User: The target is a GIY-YIG nuclease family protein from Alphaproteobacteria, possibly just one domain. The site combines its N-terminal helix with nearby loops and strands.

Target sequence: MTRLGRRLLHDPQTEPVPAWLCRLFQGLHGTWLGRDGTEDMPSCKGAYLLALHLDIPIVTKLRQEERLLSPGWYLYAGSARGGGGIAARVKRHMRSDKPIHWHIDRLTTRFPVVAAFAVPRGSECDLVGGLLETGRYQIAVKGFGSSDCRRCEAHLLRALATDEKSA

Starting minibinder: SEEEYEEIARHLKPPEELEELAREAGLPAEVAYYILDAAAEVLPEASEEERERVKRRVRYYLRRAGVSKEHAERFLEILMRKAEQVQ

Backbone model:
Amino acid sequence: MTRLGRRLLHDPQTEPVPAWLCRLFQGLHGTWLGRDGTEDMPSCKGAYLLALHLDIPIVTKLRQEERLLSPGWYLYAGSARGGGGIAARVKRHMRSDKPIHWHIDRLTTRFPVVAAFAVPRGSECDLVGGLLETGRYQIAVKGFGSSDCRRCEAHLLRALATDEKSA
Amino acid sequence: SEEEYEEIARHLKPPEELEELAREAGLPAEVAYYILDAAAEVLPEASEEERERVKRRVRYYLRRAGVSKEHAERFLEILMRKAEQVQ
């Protein structure tokens, strides 16, 4: 049975955080949480990662081009510079009922954030660079979420190999 | 047998009318087939409650893919009709 077949029969929000994702976040220096809440997310400024799974292919529009995103796992790196800090920003990303303001909103309004990771005073560009250096992630869409960034090609990465034993 | 499996799979494939509807809806055929193949995989053995859940979930994915309400309902009508004919 395909993953989408299972999703059509069962509520995807009840699935546990995958083991590979837990290992990734535990290996990073910072605070992470699964789908169930944001109680320990820091309120200071810094960087964060969001993990999402796209259950179907979707078309997203970036400037003049339409891009097809294949099903799979995606990581988005962002920054929180506002008064509510990382906690407020991640809490907003956990909501699906919101207007589209950022590129990432096109994804988080369609698919739930499965897990989030916070780095107080961190750099979203450092997170992207670190993930790319592992060789396990690639740029999903050039320019996505990086319009104000001069260092990163994109802030949305696609996981290349996550086929592990189910937990 | 493999011949029986291929016969069943052939009956579950989307008809030409679904391809035309996808074009009319502005939905790439690949996206349409991805959703409908998954639905066809699970519908034959679905209970009445599961069947309704599949319909709600397919509608959800089609709408999130940008398909209008009217087109989404036509997709569902064709899908459910084909699923019944496989029996």

Reply: The binder faces that site with helices 3 and 4. All structures and binding verdicts here come from computation, not measurement. Each variant is built on the best design so far, the incumbent, and compared with it.

User: In binder helix 3, P28 touches target V59, V42 touches target M1, G5 and L9, and E45 has no steady partner. Does P28L/V42T/E45M make the binder stick better?

Reply: Yes, predicted binding improves, making this the incumbent. L28 keeps target V59, T42 hydrogen-bonds to the target's G5 backbone, and M45 packs against target M1. Binder L27 also gains target V59 and E66. Added nonpolar contact may help, though no replacement is isolated.

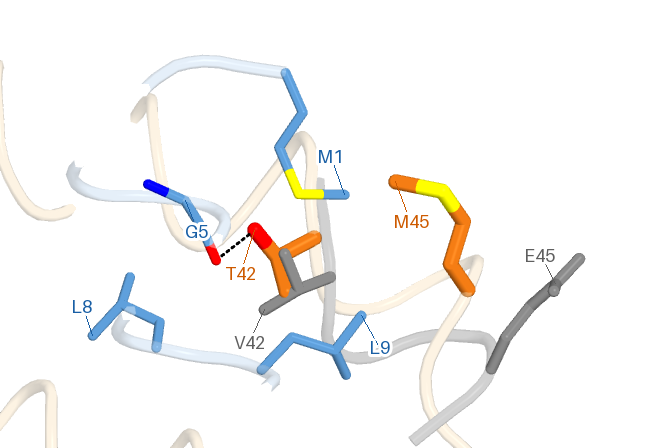
V42T/E45M near target M1, G5 and L9, with old side chains gray, new ones orange and target residues blue. Throughout, dashed lines are the polar contacts of just the one model drawn; the text counts only contacts that most of the models share.

User: Binder L28 meets target V59, while in helix 4, E50 meets target L9 and Y61 meets target L4, L8 and I56. Does it attach better after L28I/E50Y/Y61L?

Reply: No, it is predicted to attach far less well, with no reliable placement. Leucine may be too short to bridge the target's helix and loop as tyrosine does.

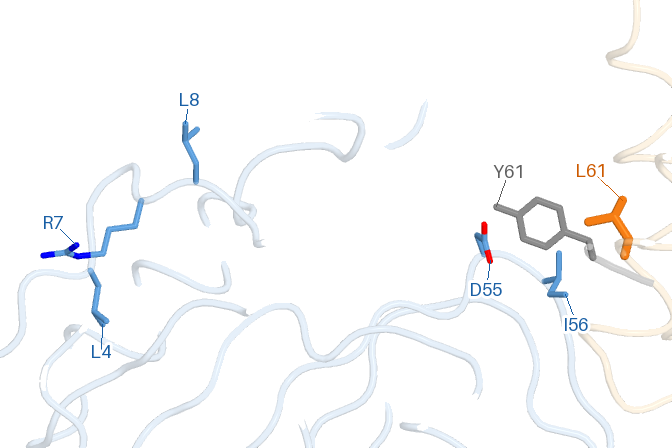
Y61L near target L4, L8 and I56.

User: In binder helix 3, Y33 has no steady contact, Y34 lies against target L4, I56, P57 and P71, and E41 hydrogen-bonds to the target's M1 backbone. Tighter or looser after Y33V/Y34E/E41K?

Reply: Much looser in prediction, and the complex becomes uncertain. Placing a charge in a nonpolar patch and reversing another near the target's N-terminus could both cost.

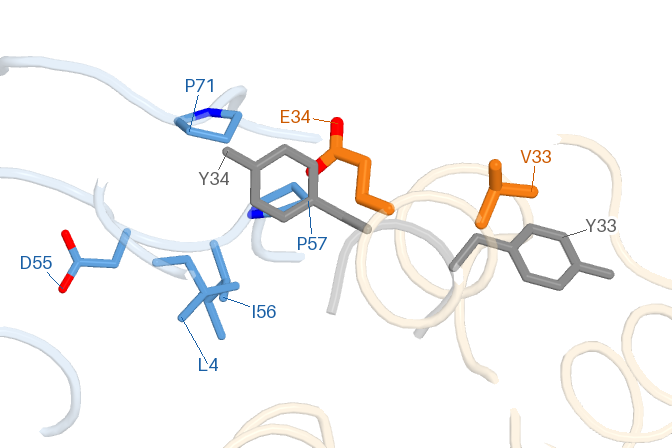
Y33V/Y34E laid onto the incumbent's pose, near target L4, I56 and P57.

User: Binder Y34 covers that patch, R64 in helix 4 touches target R110 and bonds to nearby backbone, and A65 grazes target I56 and R110. Does Y34W/R64N/A65Y improve binding?

Reply: No, predicted binding is far worse, with no dependable arrangement. The larger rings may crowd the area around target I56.

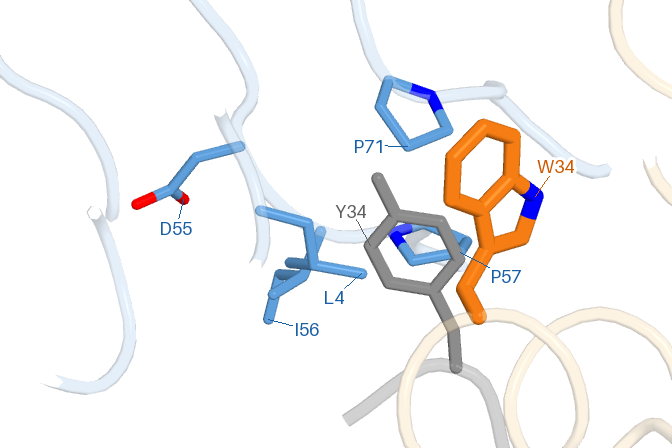
Y34W near target L4, I56, P57 and P71.

User: Binder A38 rests on target L4, E41 on target M1, and A65 at the interface's edge. Is attachment better after A38M/E41P/A65Q?

Reply: No, it is expected to be much poorer, and the binder's position is unresolved. Proline may disrupt helix 3, and methionine may not fit alanine's space.

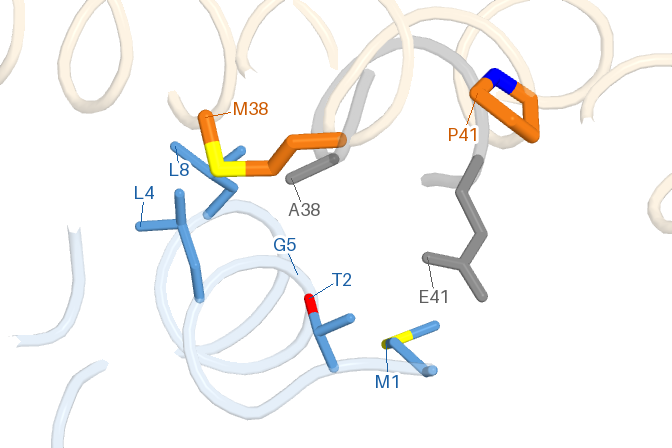
A38M/E41P laid onto the incumbent's pose, near target M1, T2 and L4.

User: Binder V31, in helix 3, touches target P57, while E50 and V58, in helix 4, touch target L9 and L8 respectively. Tighter or looser with V31G/E50I/V58R?

Reply: Far looser, as modelled, without a trustworthy complex. Glycine removes a packing side chain and arginine brings charge against a leucine, so either may contribute.

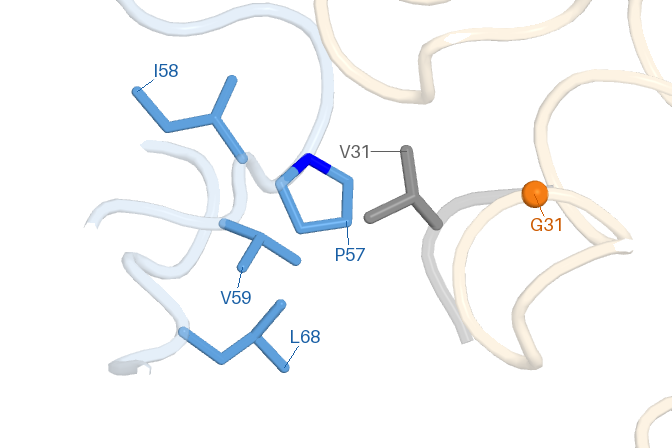
V31G laid onto the incumbent's pose, near target P57 and V59.

User: Binder Y34 sits on its patch and M45 on target M1. R57, in helix 4, touches target L8, bonds to the surrounding backbone and forms a salt bridge with target D11. Does Y34H/M45G/R57E strengthen binding?

Reply: No, predicted binding falls sharply, and no placement is convincing. Glutamate could repel target D11, while the other replacements remove nonpolar surface.

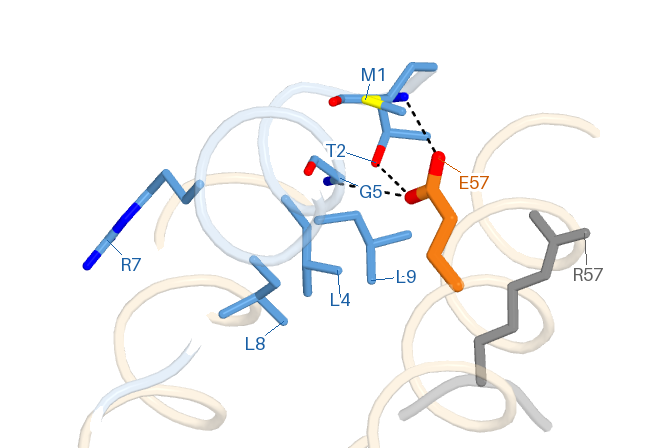
R57E near target R7, L8 and L9.

User: Binder R57 has those same contacts, while Y60 and L62, also in helix 4, have no steady ones. Does it attach better after R57N/Y60F/L62F?

Reply: Yes, it is predicted to attach better, and this becomes the incumbent. N57 gives up the salt bridge but bonds to the target's L8 and H10 backbone. Both N57 and F60 pack against target P12, while F62 stays off the interface. A closer fit to this loop plausibly helps, but the credit cannot be divided.

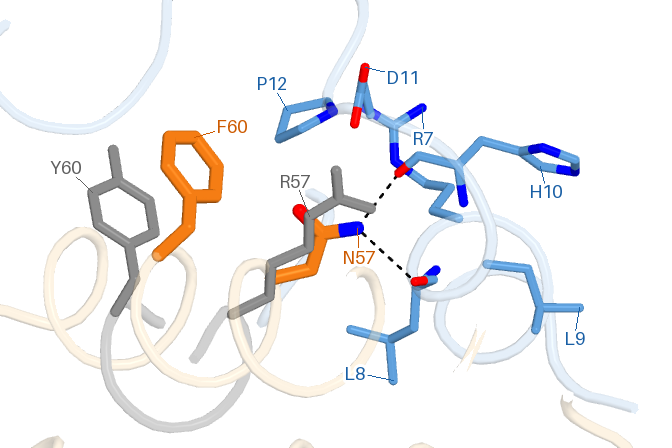
R57N/Y60F near target L8, H10, D11 and P12.

User: Binder A39, in helix 3, skims target L8, and A65 skims target I56 and R110. Y61 packs on target L4, L8 and I56 and now hydrogen-bonds to target R7 and D55. Tighter or looser after A39N/Y61R/A65T?

Reply: Much looser by prediction, with the docking left in doubt. Arginine may be a poor substitute for a ring among nonpolar residues, especially near the target's positive R7.

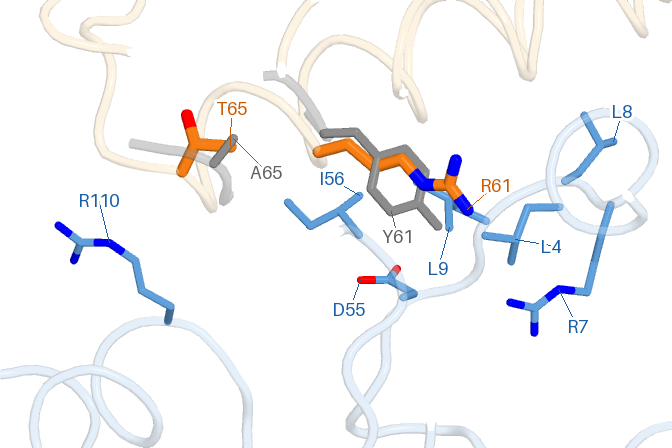
Y61R/A65T near target L4, R7, L8 and I56.

User: Binder R64 now forms a salt bridge with target D55, packs on target I56, R110 and F111, and lies near target R7, a like charge. Does R64Y make the binder stick better?

Reply: No, predicted binding worsens. Y64 packs on target R110 and F111 and bonds to their backbone, but loses target D55 and I56. Binder N57 and F60 also leave target P12. The salt bridge probably helps seat helix 4.

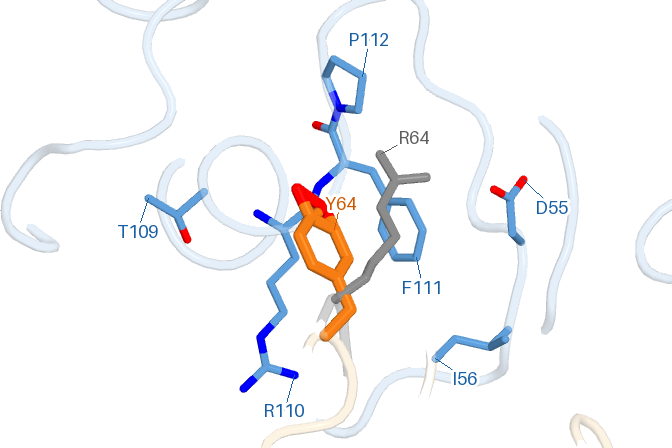
R64Y near target D55, I56, R110 and F111.

User: Binder I35, in helix 3, packs against target I56. Is attachment better after I35V?

Reply: No, it is computed to be far worse. V35 touches target L4 instead of I56. Being one carbon shorter probably leaves a gap in a close-fitting spot.

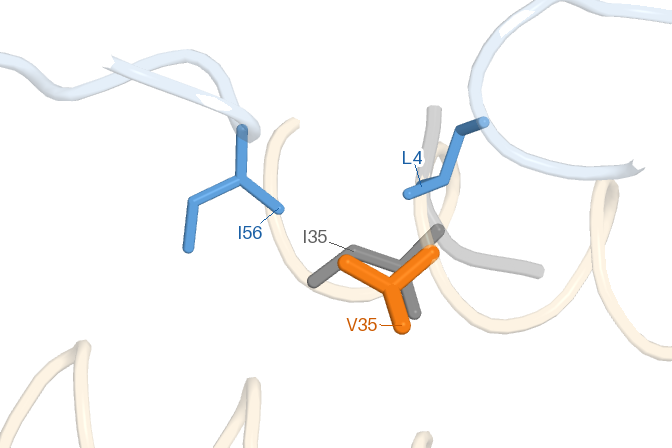
I35V near target L4 and I56.

User: Binder V67 lies in a loop, without steady target contact. Tighter or looser after V67L?

Reply: Tighter, in prediction, so this is the new incumbent. L67 has no steady contact either, but binder L27 regains target V59 and E66, and binder V58 regains target L8. The effect seems indirect, and the contacts do not show how it arises.

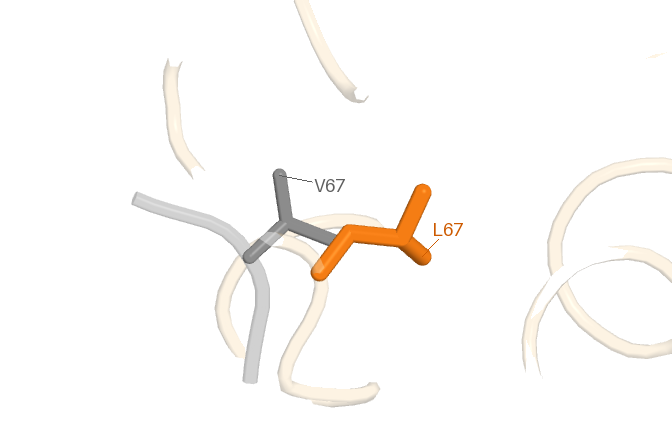
V67L, with no target residue close enough to draw.

User: Binder K13, in a loop, and L18, in helix 2, have no steady target contacts. N57 packs on target L8 and P12 and bonds to the L8 and H10 backbone. Does K13R/L18I/N57R improve binding?

Reply: No, predicted binding is worse. R57 restores the salt bridge to target D11 but loses P12, and binder R53 loses its packing on target L9 and H10. This suggests compact asparagine fits better, although the distant replacements could matter too.

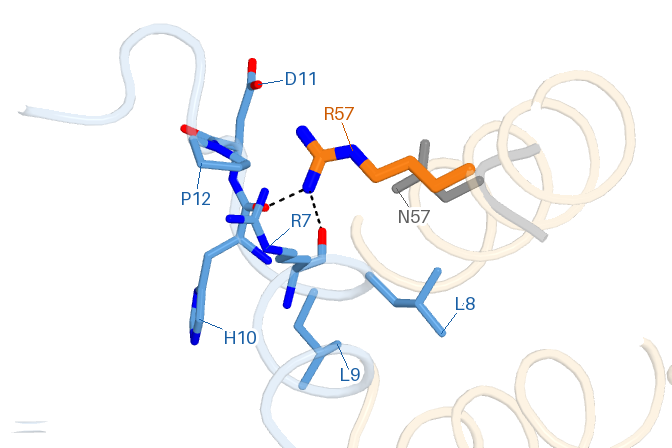
N57R near target H10, D11 and P12.

User: Binder E50 packs against target L9. Does the binder attach better after E50H?

Reply: No, it is predicted to attach far less well, and no credible complex emerges. One packing contact hardly explains that. Glutamate's charge or flexibility may matter, which would also fit the variants carrying tyrosine or isoleucine here.

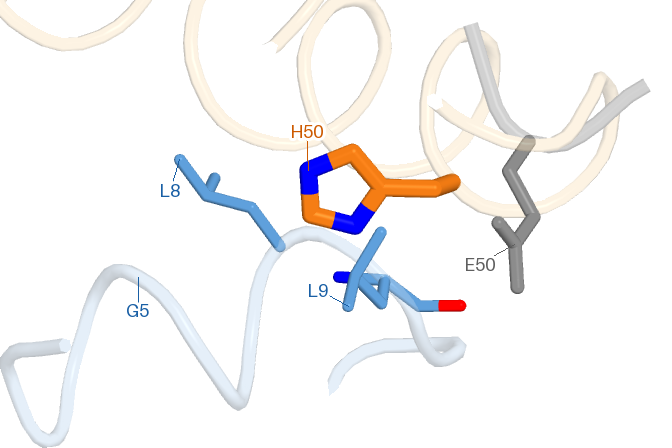
E50H laid onto the incumbent's pose, near target L8 and L9.

User: Binder Y34 and Y61 both touch target L4 and I56, and F60 touches target P12. Tighter or looser after Y34N/F60Y/Y61L?

Reply: Far looser, as predicted, with no secure placement. Removing both tyrosines probably strips much of the cover from the target's nonpolar patch.

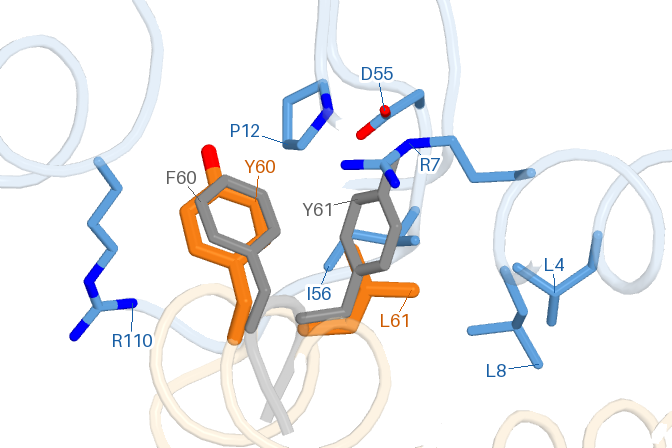
F60Y/Y61L near target L4, L8, P12 and I56.

User: Binder A39 grazes target L8, E41 hydrogen-bonds to target M1 and T2, and R56, in helix 4, grazes target D11. Does A39I/E41D/R56N make it stick better?

Reply: No, predicted binding is much worse. I39 still only brushes target L8, N56 has no steady partner, and D41 keeps its bonds to target T2 but loses the one to M1. Binder L27 and I35 also lose their packing, suggesting that helix 3 shifts.

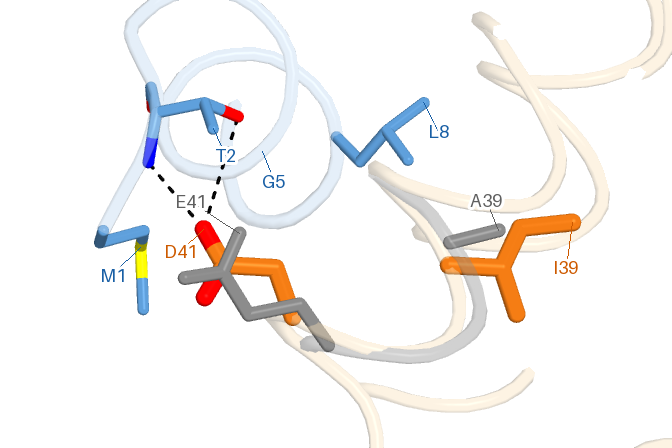
A39I/E41D near target M1, T2 and L8.

User: Which design is best overall?

Reply: The one carrying P28L/V42T/E45M/R57N/Y60F/L62F/V67L. It is predicted to bind far better than the start, with a confidently modelled interface.

Final sequence: SEEEYEEIARHLKPPEELEELAREAGLLAEVAYYILDAAAETLPMASEEERERVKRNVRFYFRRAGLSKEHAERFLEILMRKAEQVQ

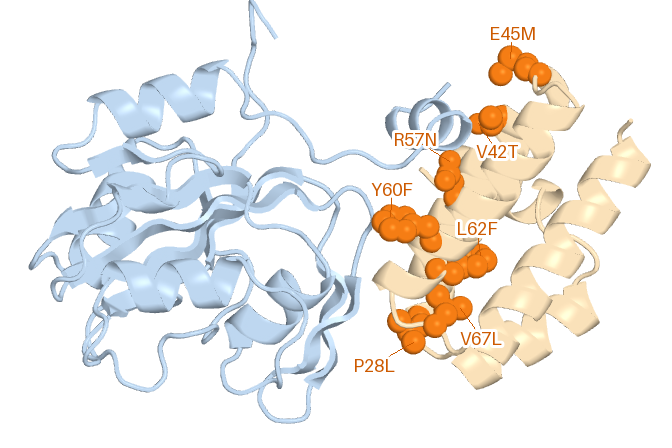
The final complex, with the target pale blue, the binder pale orange and side chains that differ from the start as orange spheres.

User: What does this target want from a binder?

Reply: The predictions favor close nonpolar packing over target L4, L8, I56 and P57, supplied by binder V31, Y34, I35, A38, V58 and Y61. Every variant replacing either tyrosine fares far worse, though always alongside other replacements.

Around that core, they favor polar side chains that reach specific partners: binder E41 at target M1 and T2, T42 and N57 at the target's backbone, and R64 at target D55. Binder L28, M45 and F60 add nonpolar edges against target V59, M1 and P12, with their individual worth untested. Leucine is favored over valine at binder position 67, off the interface.

The clearest things to avoid, each tested alone, are shortening binder I35, replacing E50 with histidine and trading R64 for tyrosine. Combined variants also argue against charge or extra bulk in the core, and against proline or glycine in helix 3.